# Editing a nanobody against the core-binding domain of XerC

The target was the core-binding domain of the tyrosine recombinase XerC from Brucella suis biovar 1: ADLAAAREEWLKSLKTMRRLSDNTLIAYERDTRQFLQFLTGHLGEPPSLKEIGNLRIADLRSFLANRRNDGAGARTLGRGLAGVRSLLRHLE

The starting binder was a nanobody (VHH): QLQLVESGGGLVQAGGSMRLSCAASRNIIVYTMGWHRQAPGKQRELVAKIGNERTEYADSVKGRFTISRDNTKNTVYLQMNSLKVEDTAVYYCAAFSLARGKLYWGQGTQVTVSS

Structure prediction before any mutation:
Amino acid sequence: ADLAAAREEWLKSLKTMRRLSDNTLIAYERDTRQFLQFLTGHLGEPPSLKEIGNLRIADLRSFLANRRNDGAGARTLGRGLAGVRSLLRHLE
Amino acid sequence: QLQLVESGGGLVQAGGSMRLSCAASRNIIVYTMGWHRQAPGKQRELVAKIGNERTEYADSVKGRFTISRDNTKNTVYLQMNSLKVEDTAVYYCAAFSLARGKLYWGQGTQVTVSS
Repeated sequence: ADLAAAREEWLKSLKTMRRLSDNTLIAYERDTRQFLQFLTGHLGEPPSLKEIGNLRIADLRSFLANRRNDGAGARTLGRGLAGVRSLLRHLE
Repeated sequence: QLQLVESGGGLVQAGGSMRLSCAASRNIIVYTMGWHRQAPGKQRELVAKIGNERTEYADSVKGRFTISRDNTKNTVYLQMNSLKVEDTAVYYCAAFSLARGKLYWGQGTQVTVSS
């Protein structure tokens, strides 16, 4: 719940600042939503901020590997990491 | 940015106990926290690390050292029991940032175990 709320706040702040293209905002929304879905499946429950403190680089790699297996192209995979890293920086 | 300050080090007799503290300058809930140590002439080594509930320990300290964290105080602890002369080292607090893929380090605190 707290992570999902923080994501919504992060998205709202990005729109308010108007520094990103509409396509980038759409990609960030989709890719971070899919990241949270990945974590939910991985954990068996919706992720919280506490779960971020348990994650390793390998978990990000697993997310990307999962996206590749679902047919995401190279361009989509690159944007997925960028959006996720932007969200994670916001949480620090 | 994130700053880590260790305290609690000093001189202790072999067989004794000591508790180290690490105060963080901001909330630590999203970081994996840890303690490393470096003895003279040796490479820095991991002693213990803690996510929000998971812990890992170096084999040389299992059963003797306990890492814990208090997110409300932005503080990490290392309880060291049954200390040995080979535990003598500078102990460093560390925080791993997943977002940035790097470790943040404290300045270190000296622990000296005398026989």

The site comprised target residues L49 to L60, where helical segments flank a short loop, and R85 to E92, at the end of the last helix. The binder's CDR1 lay against target L49, K50, I52, G53, L91 and E92, while CDR2 faced K50, N54 and R56. CDR3 reached from target L55 to L88, R89 and E92. Both chains are numbered sequentially, without an antibody numbering scheme.

All structures and binding outcomes here were predicted by computation, and none was measured in an experiment. Each trial made one edit to the parent, meaning the best design up to that point.

## Trial 1: R100Y

In CDR3, R100 formed a salt bridge with target E92 and rested against target R89. Replacing it with tyrosine was predicted to boost binding, and the edit was carried forward. Y100 lay against both target residues. The ring probably supplied contact surface without placing a positive charge beside R89, which may have outweighed the lost salt bridge.

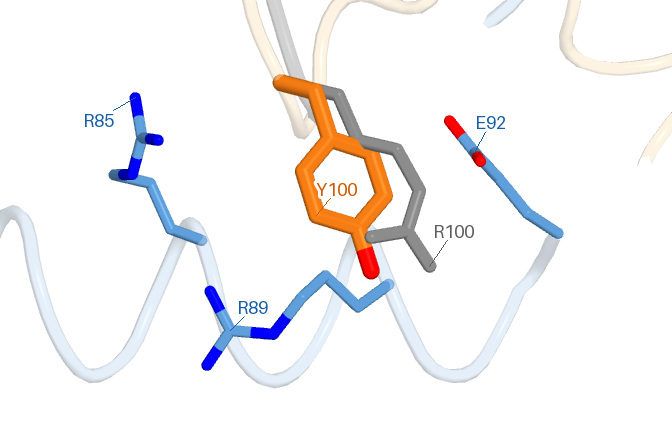
R100Y beside target R85, R89 and E92, with the old side chain in gray, the new one in orange and target residues in blue. In every panel, a dashed line is a polar contact in that particular model; the text follows the consensus of the predictions, so the two can differ.

## Trial 2: L98I

L98 in CDR3, nestled among target L55, R56, I57, L60 and L88, was changed to isoleucine. The variant scored above the parent and replaced it. I98 touched the same residues. Elsewhere, binder V30 lost contact with target L91, and binder E53 no longer sat near the like-charged target E51. The β-branched shape may have suited this largely hydrophobic patch, although the contacts did not settle the reason.

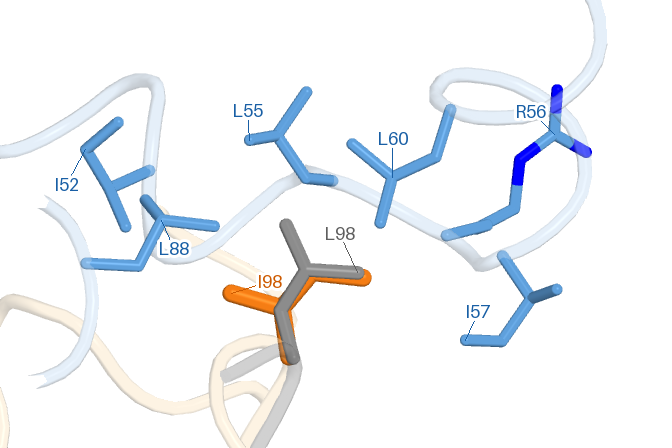
L98I with target I52, L55, R56, I57, L60 and L88.

## Trial 3: T32H

Histidine replaced T32, a CDR1 residue that hydrogen-bonded to the backbone of target G53. Predicted affinity was far lower, so threonine stayed. H32 bonded to the backbones of target G53 and L55 and pressed against G53 and N54. However, binder F96 lost target I57, binder I98 lost target L88, and binder E53 again approached target E51. The larger ring seemingly made its local contacts at the expense of CDR3 packing.

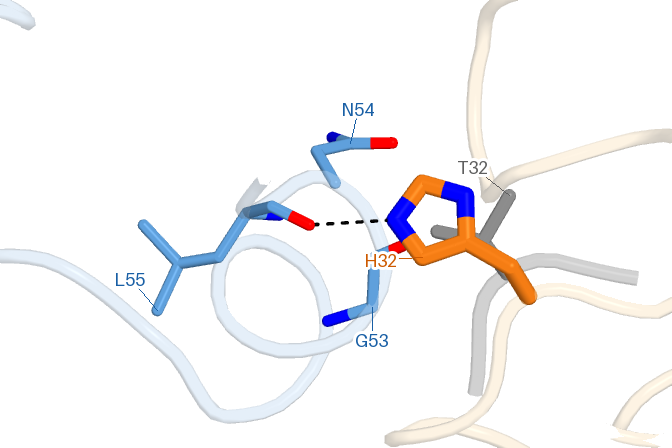
T32H with target G53, N54 and L55.

## Trial 4: Y31N

Y31 in CDR1 both leaned on target E92 and hydrogen-bonded to it. Its replacement by asparagine was predicted to be strongly deleterious and was not kept. N31 only grazed target G53 and E92, and binder Y100 also lost its contact with E92. Asparagine can donate hydrogen bonds, but it probably lacked the reach and broad face of tyrosine.

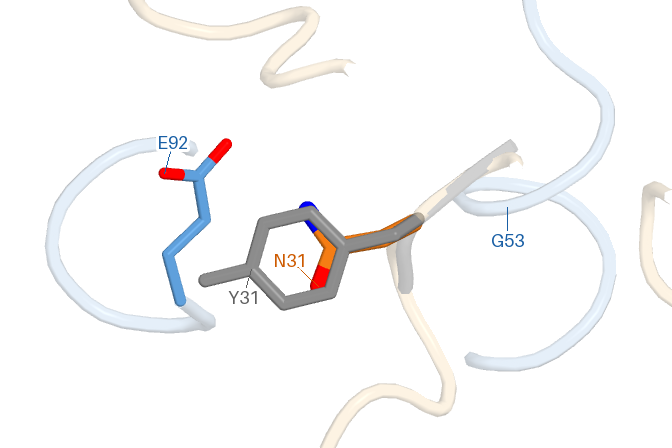
Y31N with target G53 and E92.

## Trial 5: Y104S

At the end of CDR3, Y104 made only glancing contact with target E92. Serine at this position was predicted to be about neutral, and the parent was retained. S104 had no lasting contact with the target, while binder V30 regained target L91. The ring had apparently contributed little to the interface.

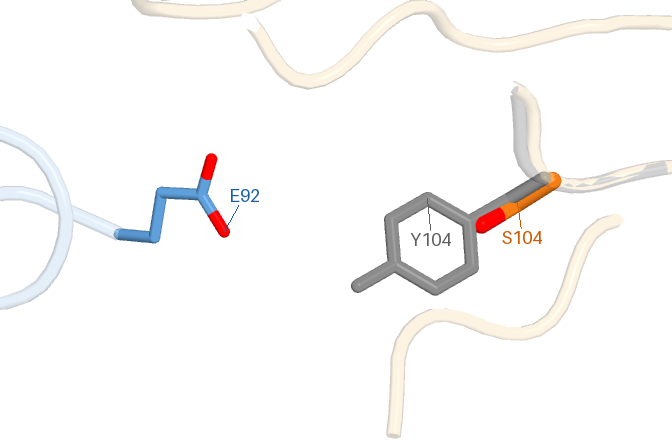
Y104S with target E92.

## Trial 6: N52E

N52 in CDR2 rested against target K50, and its backbone hydrogen-bonded to target N54. With glutamate in its place, the design scored below the parent and was set aside. E52 kept both interactions, so the contacts did not explain the decline. Although the new carboxylate was near a lysine, no salt bridge appeared.

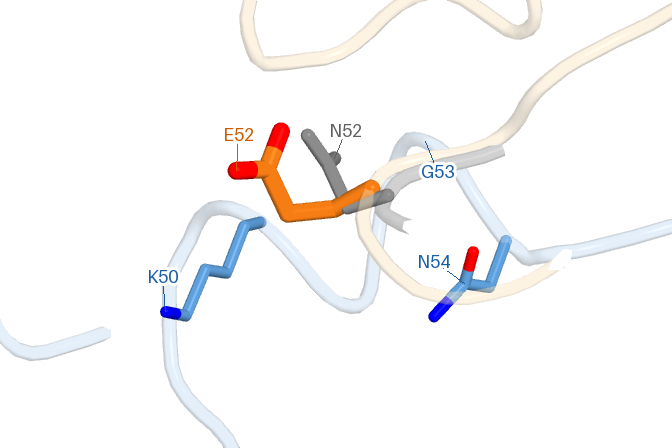
N52E with target K50, G53 and N54.

## Trial 7: S97L

Leucine was substituted for S97, whose hydroxyl linked CDR3 to target E92 through a hydrogen bond. The edit was predicted to diminish binding sharply and was dropped. The variant could not be placed on the target with confidence, leaving its contacts uncertain. Leucine has no hydroxyl to offer a carboxylate, and it may also have been too bulky.

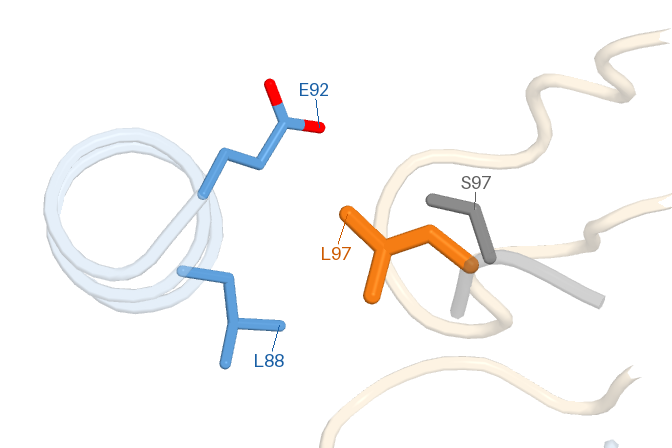
S97L with target L88 and E92.

## Trial 8: G51N

G51 in CDR2, which only brushed target G53 and N54, became asparagine. Predicted affinity was higher, and this variant became the parent. N51 settled against target N54, binder E53 gained a hydrogen bond to that same residue, and binder V30 regained target L91. The added side chain plausibly filled unused space and helped position the rest of the loop.

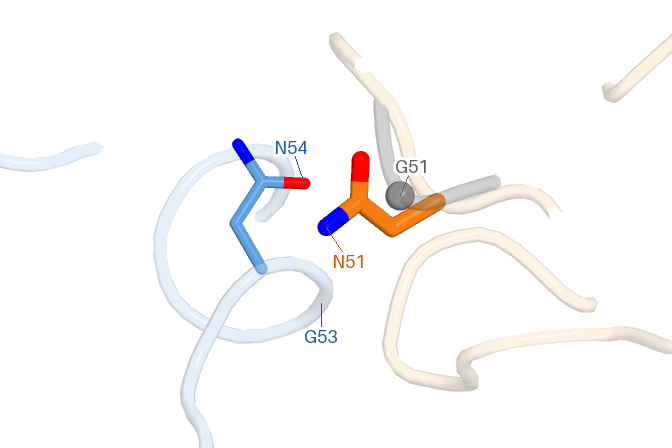
G51N with target G53 and N54.

## Trial 9: S97T

Binder S97, still hydrogen-bonded to target E92, was changed to threonine. This variant scored far below the parent, and serine remained. No reliable binding arrangement emerged for it. Because threonine retains a hydroxyl, loss of that group could not account for both this result and that of leucine. A tight limit on side-chain size would fit both.

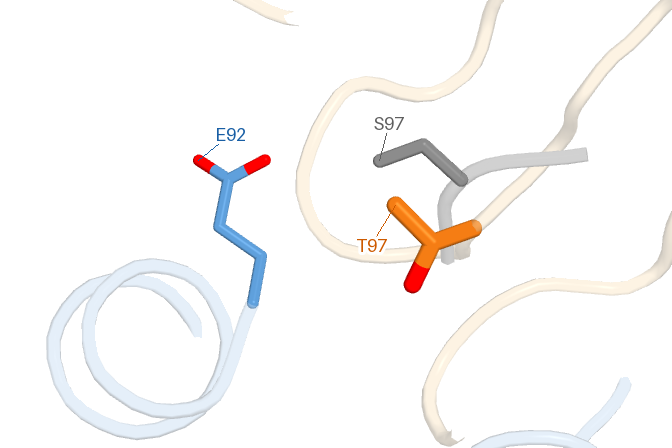
S97T with target E92.

## Trial 10: N52T

In the current parent, binder N52 hydrogen-bonded to the backbone of target K50, besides touching that residue and bonding through its own backbone to target N54. Threonine here was predicted to be strongly deleterious and was not adopted. T52 gained a side-chain bond to N54 but lost the bond to the K50 backbone. Binder V30 also left target L91, and binder E53 neared target E51. The shorter, branched side chain probably could not reproduce the geometry of the amide.

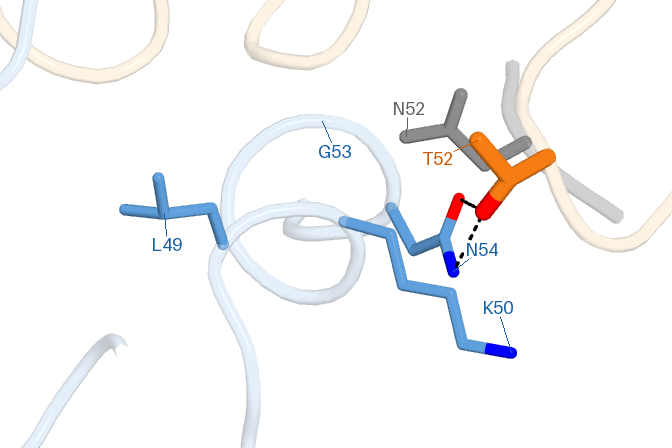
N52T with target L49, K50, G53 and N54.

## Trial 11: E56D

E56 in CDR2 had formed a salt bridge with target R56 in the starting design, but had no persistent target contact in this parent. Shortening it to aspartate left predicted affinity about the same, and glutamate was kept. D56 likewise found no stable partner, suggesting that the interface depended little on either acid.

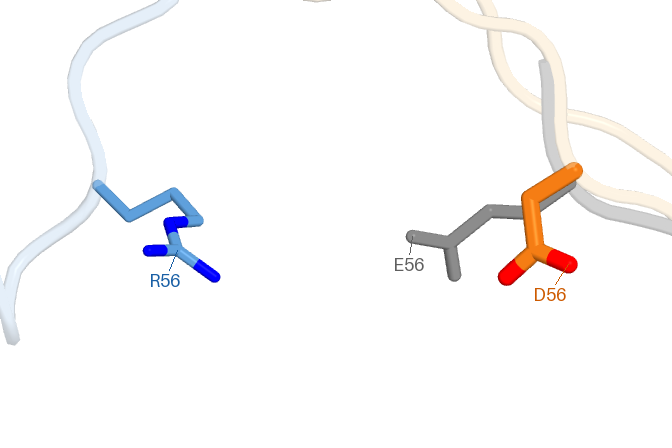
E56D with target R56.

## Trial 12: I29Y

Tyrosine replaced I29, which held CDR1 against target L49 and K50. The edit was predicted to diminish binding, so the parent stood. Y29 touched K50 but no longer L49, while binder V30 lost target L91 and binder E53 drew near target E51. A long, flat ring probably fitted this spot less well than a compact aliphatic side chain.

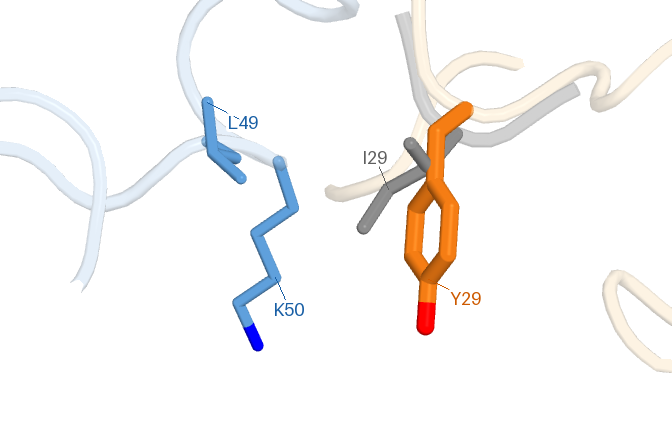
I29Y with target L49 and K50.

## Trial 13: I29S

The same binder residue, I29, in contact with target L49 and K50, was next changed to serine. Predicted affinity was much lower, and the edit was discarded. The variant's position on the target was too uncertain to assign contacts. Taken with the tyrosine result, this suggested a need for both hydrophobic surface and a suitable shape.

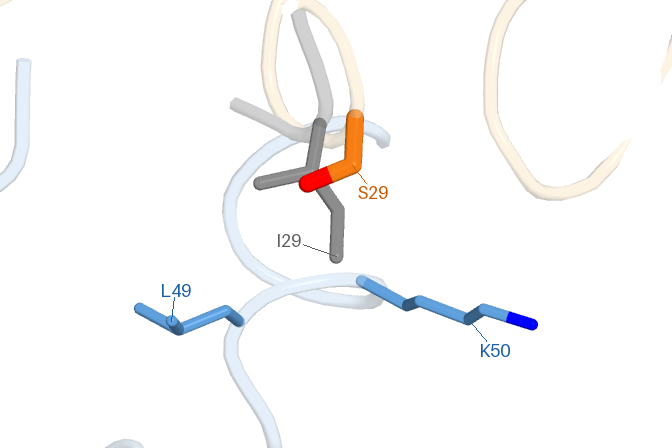
I29S, laid onto the parent's pose, with target L49 and K50.

## Trial 14: N52E alongside N51

Glutamate was tried at binder position 52 in the parent carrying N51, where N52 touched target K50, bonded to its backbone and also bonded to target N54. The variant scored far below the parent and was not kept. E52 stayed against K50 and kept the backbone link to N54, but made no bond to the K50 backbone. Binder I29, V30 and E53 lost their interactions with target L49, L91 and N54, respectively. The penalty may have exceeded that in trial 6 because this parent had a better-connected CDR2 to disturb.

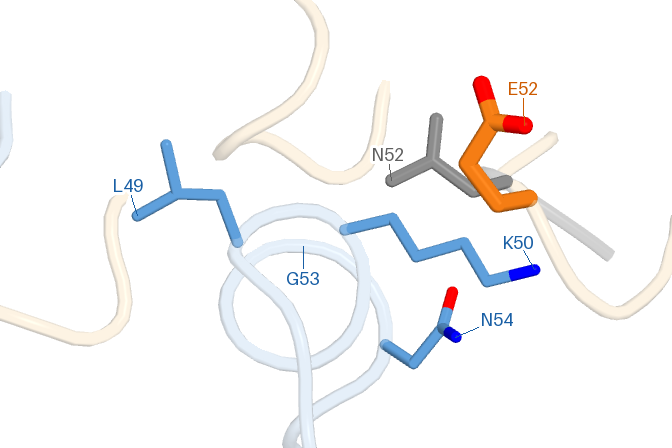
N52E with target L49, K50, G53 and N54.

## Trial 15: N52Y

Binder N52, with the same links to target K50 and N54, was replaced by tyrosine. This was predicted to diminish binding greatly, and asparagine stayed. Y52 lay against target K50 and G53, and its backbone bonded to N54 and to the G53 backbone. The bond to the K50 backbone disappeared, however, and binder I29, V30 and T32 lost their links to target K50, L91 and G53, respectively. Accommodating the ring seemed to unseat CDR1.

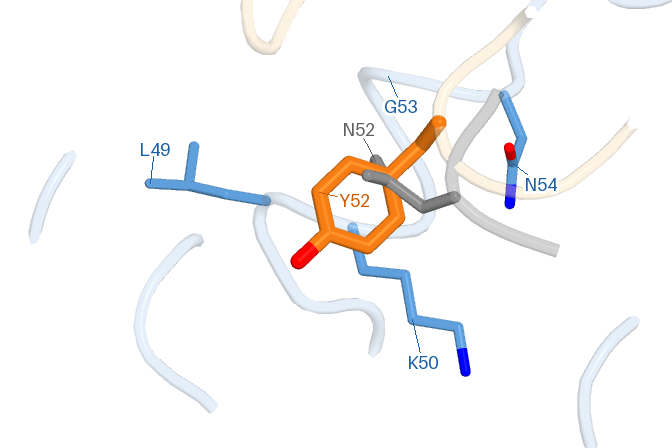
N52Y with target L49, K50, G53 and N54.

## Trial 16: T32Y

T32 in CDR1, hydrogen-bonded to the backbone of target G53, was changed to tyrosine. The design scored below the parent, which was retained. Y32 lacked that bond and merely skimmed target G53, L55 and R56. As with histidine, a ring appeared less suitable than a small hydroxyl side chain, though size alone did not explain why histidine fared worse.

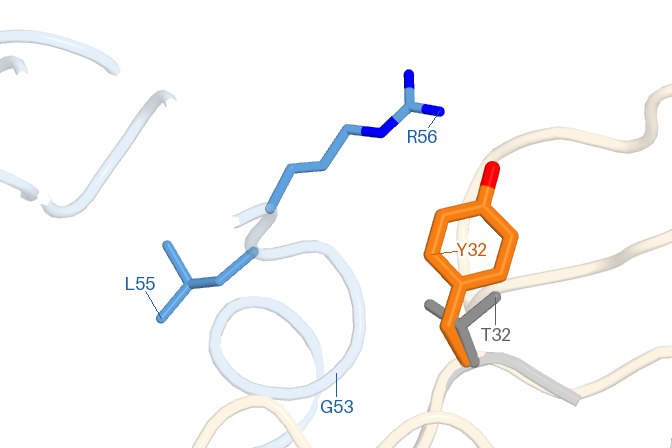
T32Y with target G53, L55 and R56.

## The design carrying G51N, L98I and R100Y

The best design of the series was the variant from trial 8. It scored far above the starting design, and its interface was predicted with confidence.

Its sequence was: QLQLVESGGGLVQAGGSMRLSCAASRNIIVYTMGWHRQAPGKQRELVAKINNERTEYADSVKGRFTISRDNTKNTVYLQMNSLKVEDTAVYYCAAFSIAYGKLYWGQGTQVTVSS

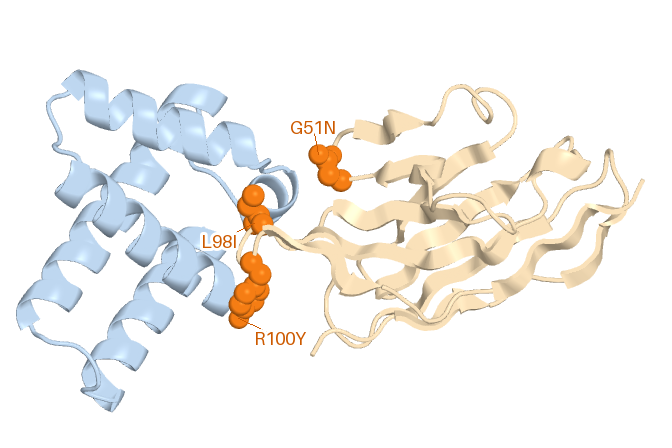
The whole final complex, with the target in pale blue, the binder in pale orange and the side chains changed by G51N, L98I and R100Y as orange spheres.

## What this target wants from a binder

In CDR3, the predictions favored isoleucine over leucine at position 98, against the hydrophobic patch around target L55, I57, L60 and L88. Binder F96 and A99 added neighboring contacts but were not varied. Target E92 was best served by hydrogen bonds from the small S97 and the long Y31 of the binder, with tyrosine preferred to arginine at binder position 100, beside target R89.

Along target L49 to N54, the predictions favored a compact hydrophobic side chain at binder position 29 and a small hydrogen-bond donor at 32, facing the backbone of target G53. Asparagine was preferred at both 51 and 52, the first against target N54 and the second bonded to the backbone of target K50.

The binder changes to avoid, by these predictions, were extra bulk at 97, rings at 32, serine or tyrosine at 29, asparagine at 31, and glutamate, threonine or tyrosine at 52. Positions 56 and 104 tolerated the edits tried. New local contacts did not ensure higher predicted affinity, particularly when another loop lost its hold on the target.